User: The target is a DUF4154 domain-containing protein from an Alphaproteobacteria bacterium.

Target sequence: MTKKPIGTRWRAALLAMPVLLATFPLAAQAEVTQKDFQVIARALSFVQNGPKGTVDIAIVHDPGNAASMADAQAAQNVLAGGFKAGALTLNPVMVPVSDLGKVAGTGAIFVTTGTDAHHGAIQGASQSNGLVTITDDRGCVNSGKCAMFVASSPKVEIIVNGSAASALNITFDSAFRMMITEL

Starting minibinder: SEEEQRRKNERYLARLRRALEREDVMRFLEILEEVKLEYKAPEFNAFVALMYRRLGPLRREVL

Here is the predicted structure of the unmutated complex.
């Protein structure tokens, strides 16, 4: 009586391969940093008739999106207890996309990554309240749904969508334009 | 005095030029905020026009 070939057992040993697919790091997506908020606070100081002193920043995020939640938590951690930068102190107000009415009475909106499905609603809320939208999501600014993109790594980059800013009735001091990209 | 204002403008322009040459956006904006806080609106507007005339060519090369 001969036993079955060893080759049959080799196919069962391949069950270990699915584990590698589960290790795809979400950490590869950038999260907002302290340096990003230093840039954001400086940019806000050049908004004509913009916020002064202590400013509530609405952190708009989608709780159903892991990248958005991670970015929102990073923003909250940076701003917790008040974040002083230049002439401003920033305080976070956590606003889920299911409750965009909470942006009312804040001084500006930070739009996290991972909110693509909600950019139209976010734009609507920003326009209804006359609030500048600042984001670490380049796609939001490129599509005209957000007014300003900020990055601080590998170097500081500020991109303003002129049409989006005009729709919010937001004007920047002309001196600010020296250091920004305008779409 | 006009001479004092011209000296202040040149000192600020020198600082802004160095920040622009280094592509140091934050330092550039910090200096601009100092100018905006120190100057009255007419002097600030005149300074901004001067800044664009003097630094505009360099800005196009760097950015």

All structures and changes in binding discussed here come from computation, not measurement. What happens when the binder takes the swaps Glu30Pro and Val48Ile?

Model: The pair makes a poorer predicted binder. In helix 2, Glu30 forms a salt bridge with target Arg42, whereas proline only rests against it and may strain the helix. In helix 3, Ile48 meets target Ala175 just as valine does. The starting design remains the baseline.

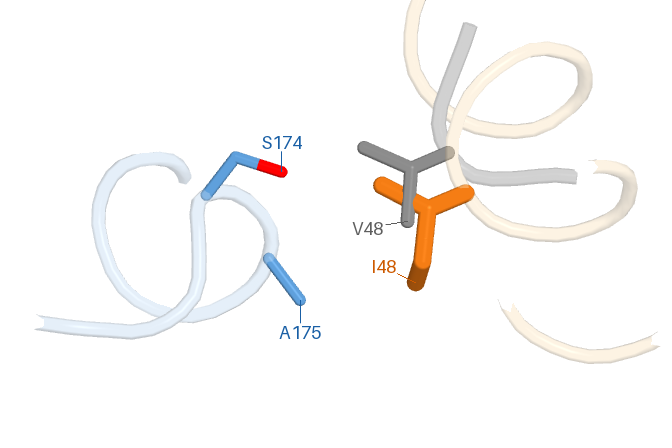
Val48Ile beside target Ser174 and Ala175, with the old side chain gray, the new one orange and the target's residues blue. These views use one predicted model apiece and draw its polar contacts as dashes; the text goes by what most predictions agree on, which may be fewer bonds.

User: What about Met26Asp, Val48Ile, Tyr52Phe and Arg59Ile?

Model: Predicted affinity falls sharply, and no reliable binding position emerges. In the baseline, Met26 lies against target Gln38, Val39 and Arg42, while Tyr52 and Arg59 hydrogen-bond to the target's backbone around Met178. Phenylalanine and isoleucine side chains cannot make such bonds, but any of the swaps could be responsible.

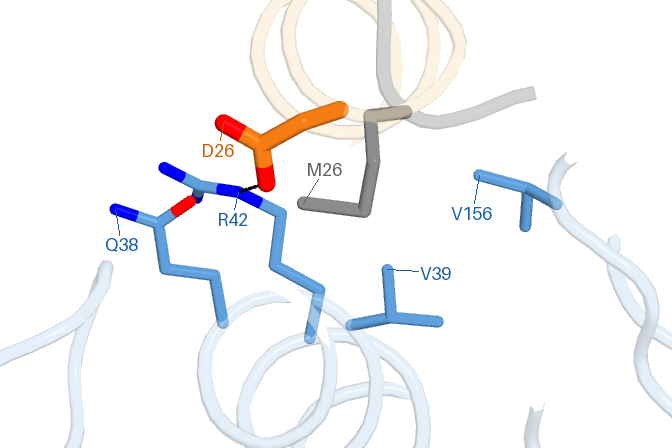
Met26Asp with target Gln38, Val39, Arg42 and Val156.

User: And Glu23Gly, Leu29Tyr, Lys36Phe and Arg59Ile?

Model: This design underperforms in silico and docks differently. Phe36 trades lysine's salt bridge with target Asp173 for a largely nonpolar patch including Phe46 and Phe176, where Leu29 normally sits. Tyr29 only grazes target Met178. Gly23 gives up the salt bridge to target Lys155, and Ile59 finds no lasting partner.

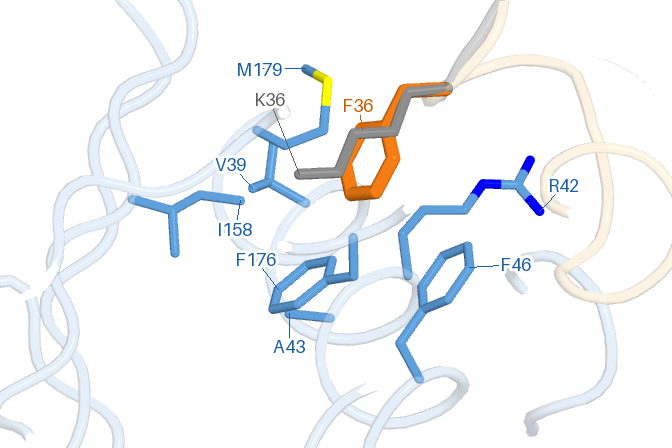
Lys36Phe, with the old binder laid onto the new pose, near target Arg42, Phe46, Ile158, Phe176 and Met179.

User: How do Leu29Phe and Arg59Tyr fare?

Model: The modelled interface deteriorates badly. Phe29 keeps leucine's partners and also reaches target Ile158 and Met179, but binder Leu20 and Val25 lose touch with that methionine, so the ring may be displacing its neighbours. Tyr59 still leans on target Met178, without arginine's hydrogen bonds to the backbone.

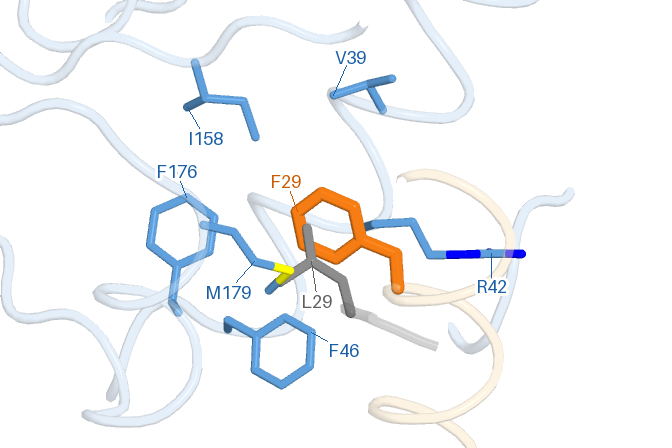
Leu29Phe among target Arg42, Phe46, Ile158, Phe176 and Met179.

User: What do Val25Trp and Leu55Val do?

Model: Predicted affinity falls. Trp25 touches the same target residues as valine, Val156 and Met179, while binder Leu20 and Leu63 come away from Met179, possibly because of the added bulk. Position 55 only brushes target Met178 with either side chain.

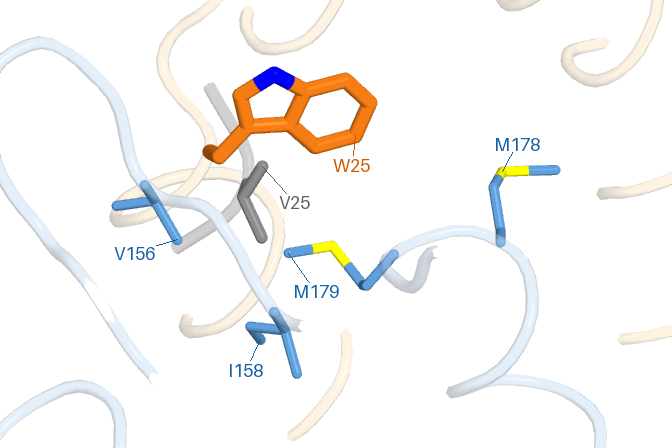
Val25Trp near target Val156, Ile158, Met178 and Met179.

User: Suppose the step is just Met26Asp and Arg59Ile?

Model: That is a far poorer predicted binder, again with no dependable placement on the target. The pair is therefore enough to upset the model without the swaps at 48 and 52. Aspartate puts a charge beside nonpolar target Val39, which may be costly, though Arg59's hydrogen bonds go at the same time.

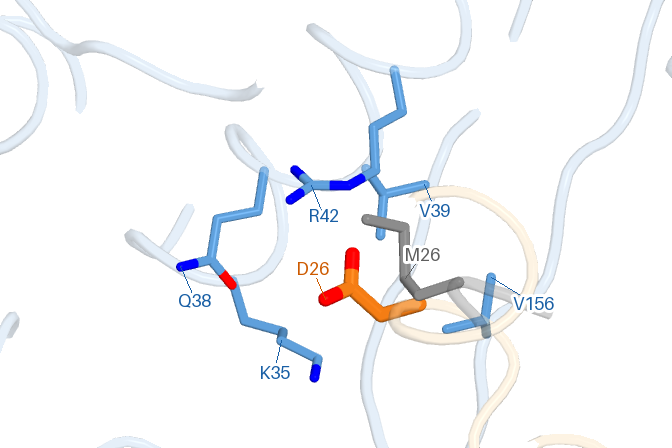
Met26Asp with target Lys35, Gln38, Val39, Arg42 and Val156.

User: What comes of Glu33His and Tyr52Trp?

Model: The design outperforms the baseline in silico and replaces it. His33 exchanges a salt bridge with target Arg42 for a hydrogen bond and close packing. Trp52 keeps the bond to the backbone of target Ser174, drops the one to Met178, and spreads its larger ring over Arg177 and Met178. Binder Arg59 adds a bond to the backbone of target Arg177. The broader cover may help, but neither swap is tested alone.

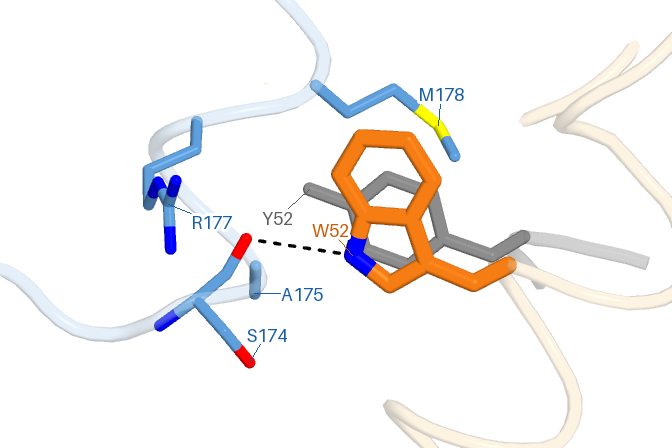
Tyr52Trp beside target Ser174, Ala175, Arg177 and Met178.

User: From there, what about Trp52His and Arg59Ile?

Model: Predicted affinity drops steeply. Both new side chains touch only target Met178. Position 52 loses its bond to target Ser174 and its contact with Arg177, and position 59 no longer bonds to the backbone of target Arg177, Met178 and Ile180. Binder Phe28 also leaves that methionine, suggesting a wider loosening.

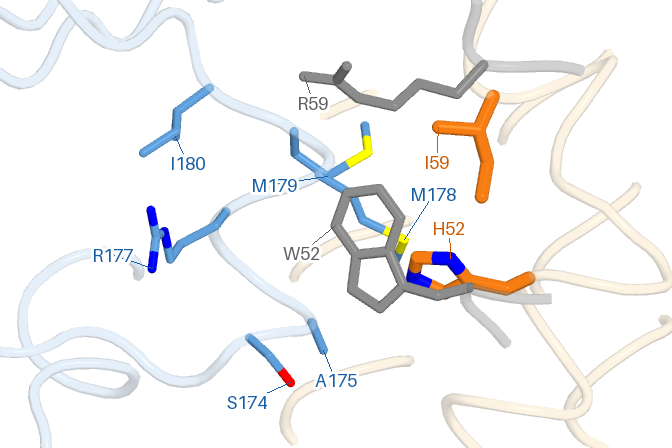
Trp52His and Arg59Ile along the target stretch from Ser174 to Ile180.

User: How about Glu23Arg, Met26Leu, His33Glu and Phe44Tyr?

Model: The modelled interface improves, and all four carry into a new baseline. Phe44 hardly reaches target Asp173, but tyrosine, with its added hydroxyl, hydrogen-bonds to it. The restored Glu33 pairs with target Arg42 and bonds to the backbone of Ala87, and binder Glu30 regains its own bridge to that arginine. Leu26 rests on target Gln38 and Val39. Loop residue Arg23 swaps a salt bridge for a like charge near target Lys155, so it may be merely tolerated.

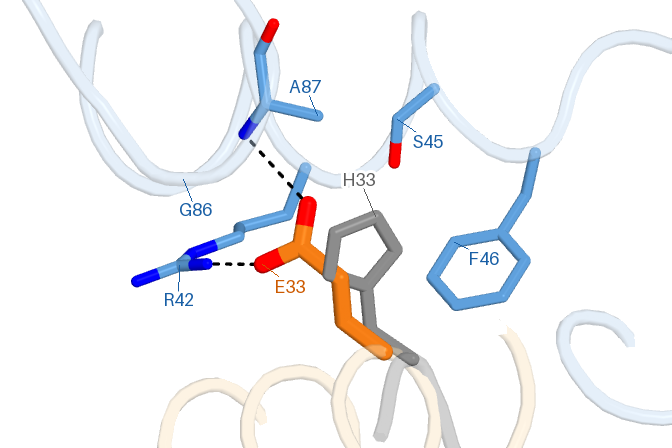
His33Glu near target Arg42, Ser45, Phe46, Gly86 and Ala87.

User: And Leu29Phe with Leu55Ile?

Model: This one underperforms in silico. Phe29 again extends to target Ile158 and Met179, while Ile55 largely gives up leucine's contact with target Met178. Binder Glu33 also loses its bond to target Ala87. Both designs with Phe29 do worse, hinting that its extra reach does not make a better fit.

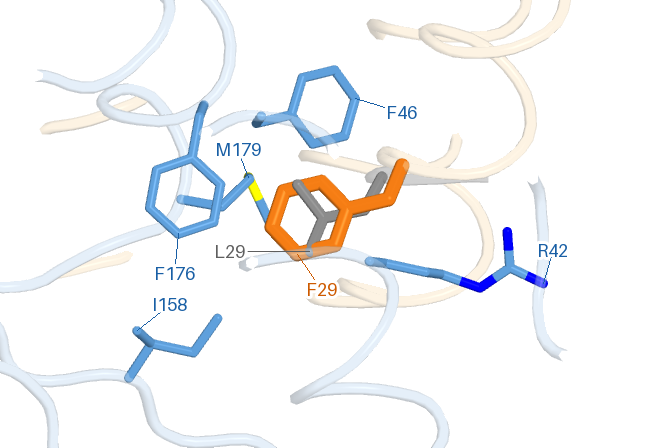
Leu29Phe with target Arg42, Phe46, Ile158, Phe176 and Met179.

User: What is the effect of Leu26Ser, Phe28His, Met51Ile and Leu55Lys?

Model: The result is a much poorer predicted binder. Ser26 no longer covers target Gln38 and Val39, His28 keeps target Met179 but loses Met178, and Ile51 loses target Ala175. Lys55 still lies on target Met178, though it brings a charge there. Together they probably thin the nonpolar cover over a greasy surface.

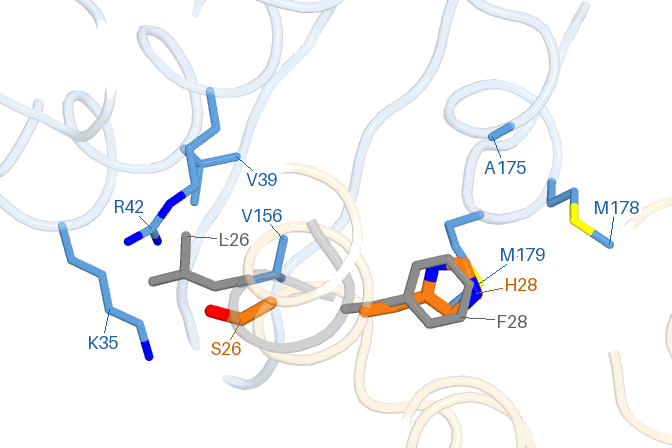
Leu26Ser and Phe28His near target Val39, Arg42, Val156, Met178 and Met179.

User: What about Leu20Gln and Glu30Ala?

Model: Predicted affinity is essentially unchanged, and the baseline stays. Gln20, in helix 1, touches target Met179 as leucine does. Ala30 forfeits the salt bridge to target Arg42, while binder Leu58 gains a backbone hydrogen bond with target Met178. That bridge seems dispensable here, so its loss may not explain the earlier proline result.

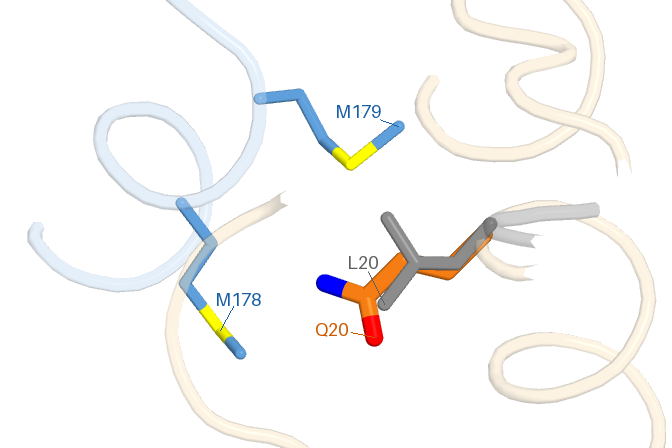
Leu20Gln beside target Met178 and Met179.

User: And Leu26Asp, Lys36Phe, Trp52Phe and Arg59Ile?

Model: The modelled interface deteriorates severely, and the binder shifts position. Phe36 again occupies the patch around target Phe46 and Phe176, suggesting that an aromatic ring here encourages a rival arrangement. Asp26 and Ile59 have no stable target contacts, and Phe52 retains only target Met178.

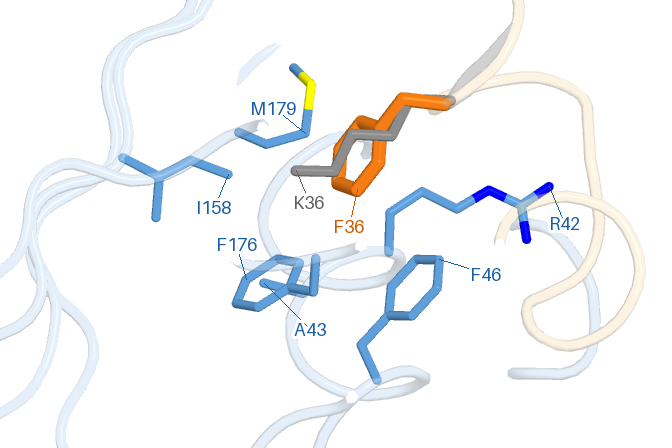
Lys36Phe, with the old binder overlaid on the new pose, near target Arg42, Phe46, Ile158, Phe176 and Met179.

User: How do Glu33Met and Tyr44Lys turn out?

Model: Predicted affinity declines. Met33 settles against target Ser45 and Phe46, abandoning the salt bridge to Arg42 and the bond to Ala87. Lys44 could in principle pair with target Asp173, but it makes no steady contact, and tyrosine's hydrogen bond is gone. Either polar loss could matter.

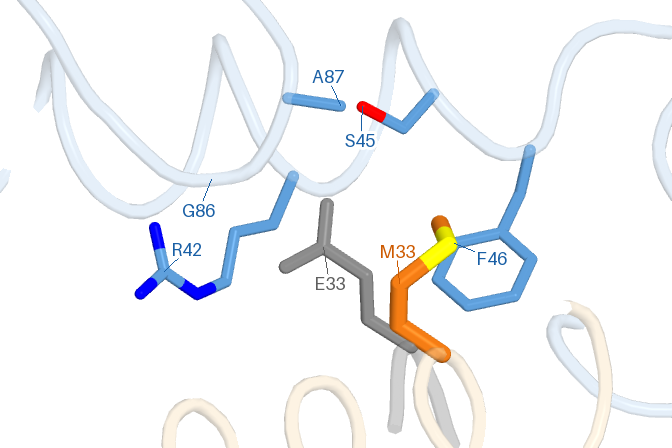
Glu33Met near target Arg42, Ser45, Phe46, Gly86 and Ala87.

User: What happens with Trp52Gln and Arg59Ile?

Model: The design performs about the same in silico, so the baseline is kept. Both positions lose their hydrogen bonds to the target's backbone but still touch Met178, and binder Leu29, Ile59 and Leu63 pick up target Met179. The contacts do not clearly explain why this holds up when the histidine version, on an earlier baseline, does not. Those bonds are apparently not always required.

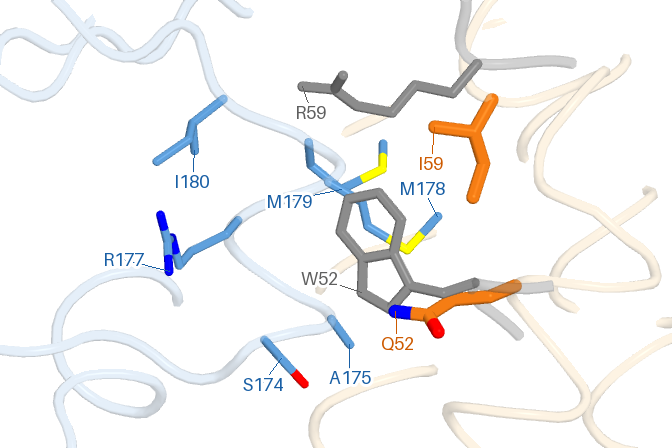
Trp52Gln and Arg59Ile along target Ser174 to Ile180.

User: What do Leu32Val and Lys36Ile give?

Model: They give a better predicted binder, which becomes the baseline. Val32 keeps leucine's contacts with target Phe46 and Ala175. Ile36 gives up the salt bridge to target Asp173 but stays on Phe46, and binder Glu33 now touches that ring too, releasing target Ala87. Compact nonpolar side chains may suit this aromatic surface, though the two swaps cannot be separated.

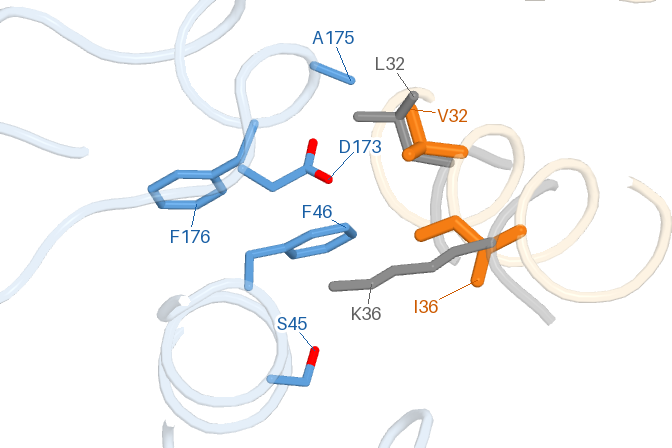
Leu32Val and Lys36Ile near target Ser45, Phe46, Asp173, Ala175 and Phe176.

User: Which design is best overall?

Model: It is the one from that step, a far better predicted binder than the start, with a confidently modelled interface. It carries Glu23Arg, Met26Leu, Leu32Val, Lys36Ile, Phe44Tyr and Tyr52Trp.

Final sequence: SEEEQRRKNERYLARLRRALERRDVLRFLEIVEEVILEYKAPEYNAFVALMWRRLGPLRREVL

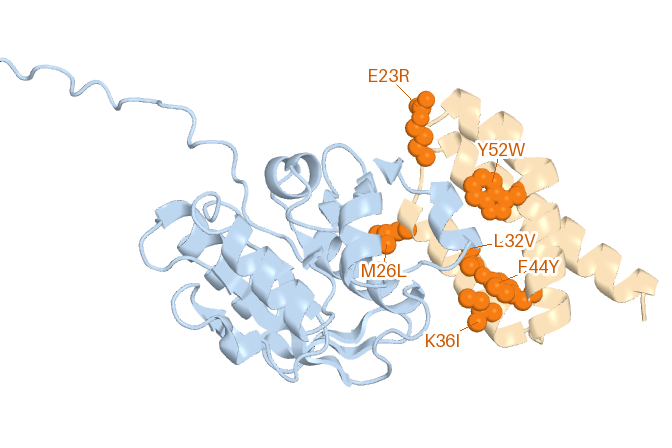
The whole final complex, with the target pale blue, the binder pale orange and the side chains that differ from the start as orange spheres.

User: So what does this target want from a binder?

Model: The predictions favor a nonpolar core with polar contacts around it, though every step combines swaps, so single-position preferences are inferences. On helix 2, they favor Leu29, Val32 and Ile36 around target Phe46, leucine or methionine at 26 against target Val39, and Val25 and Phe28 on target Met179. On helix 3, Val48, Met51 and Leu55 cover target Ala175 and Met178.

For polar contacts, they favor binder Glu33 facing target Arg42, Tyr44 bonding to target Asp173, and Trp52 and Arg59 bonding to the backbone between target Ser174 and Ile180, although that last pair can be replaced in one combination. Binder positions 20 and 30 look more forgiving.

The predictions argue against aspartate or serine at 26, large aromatic rings at 25, 29 or 36, proline within helix 2, and stripping nonpolar cover from the target's Met178 and Met179.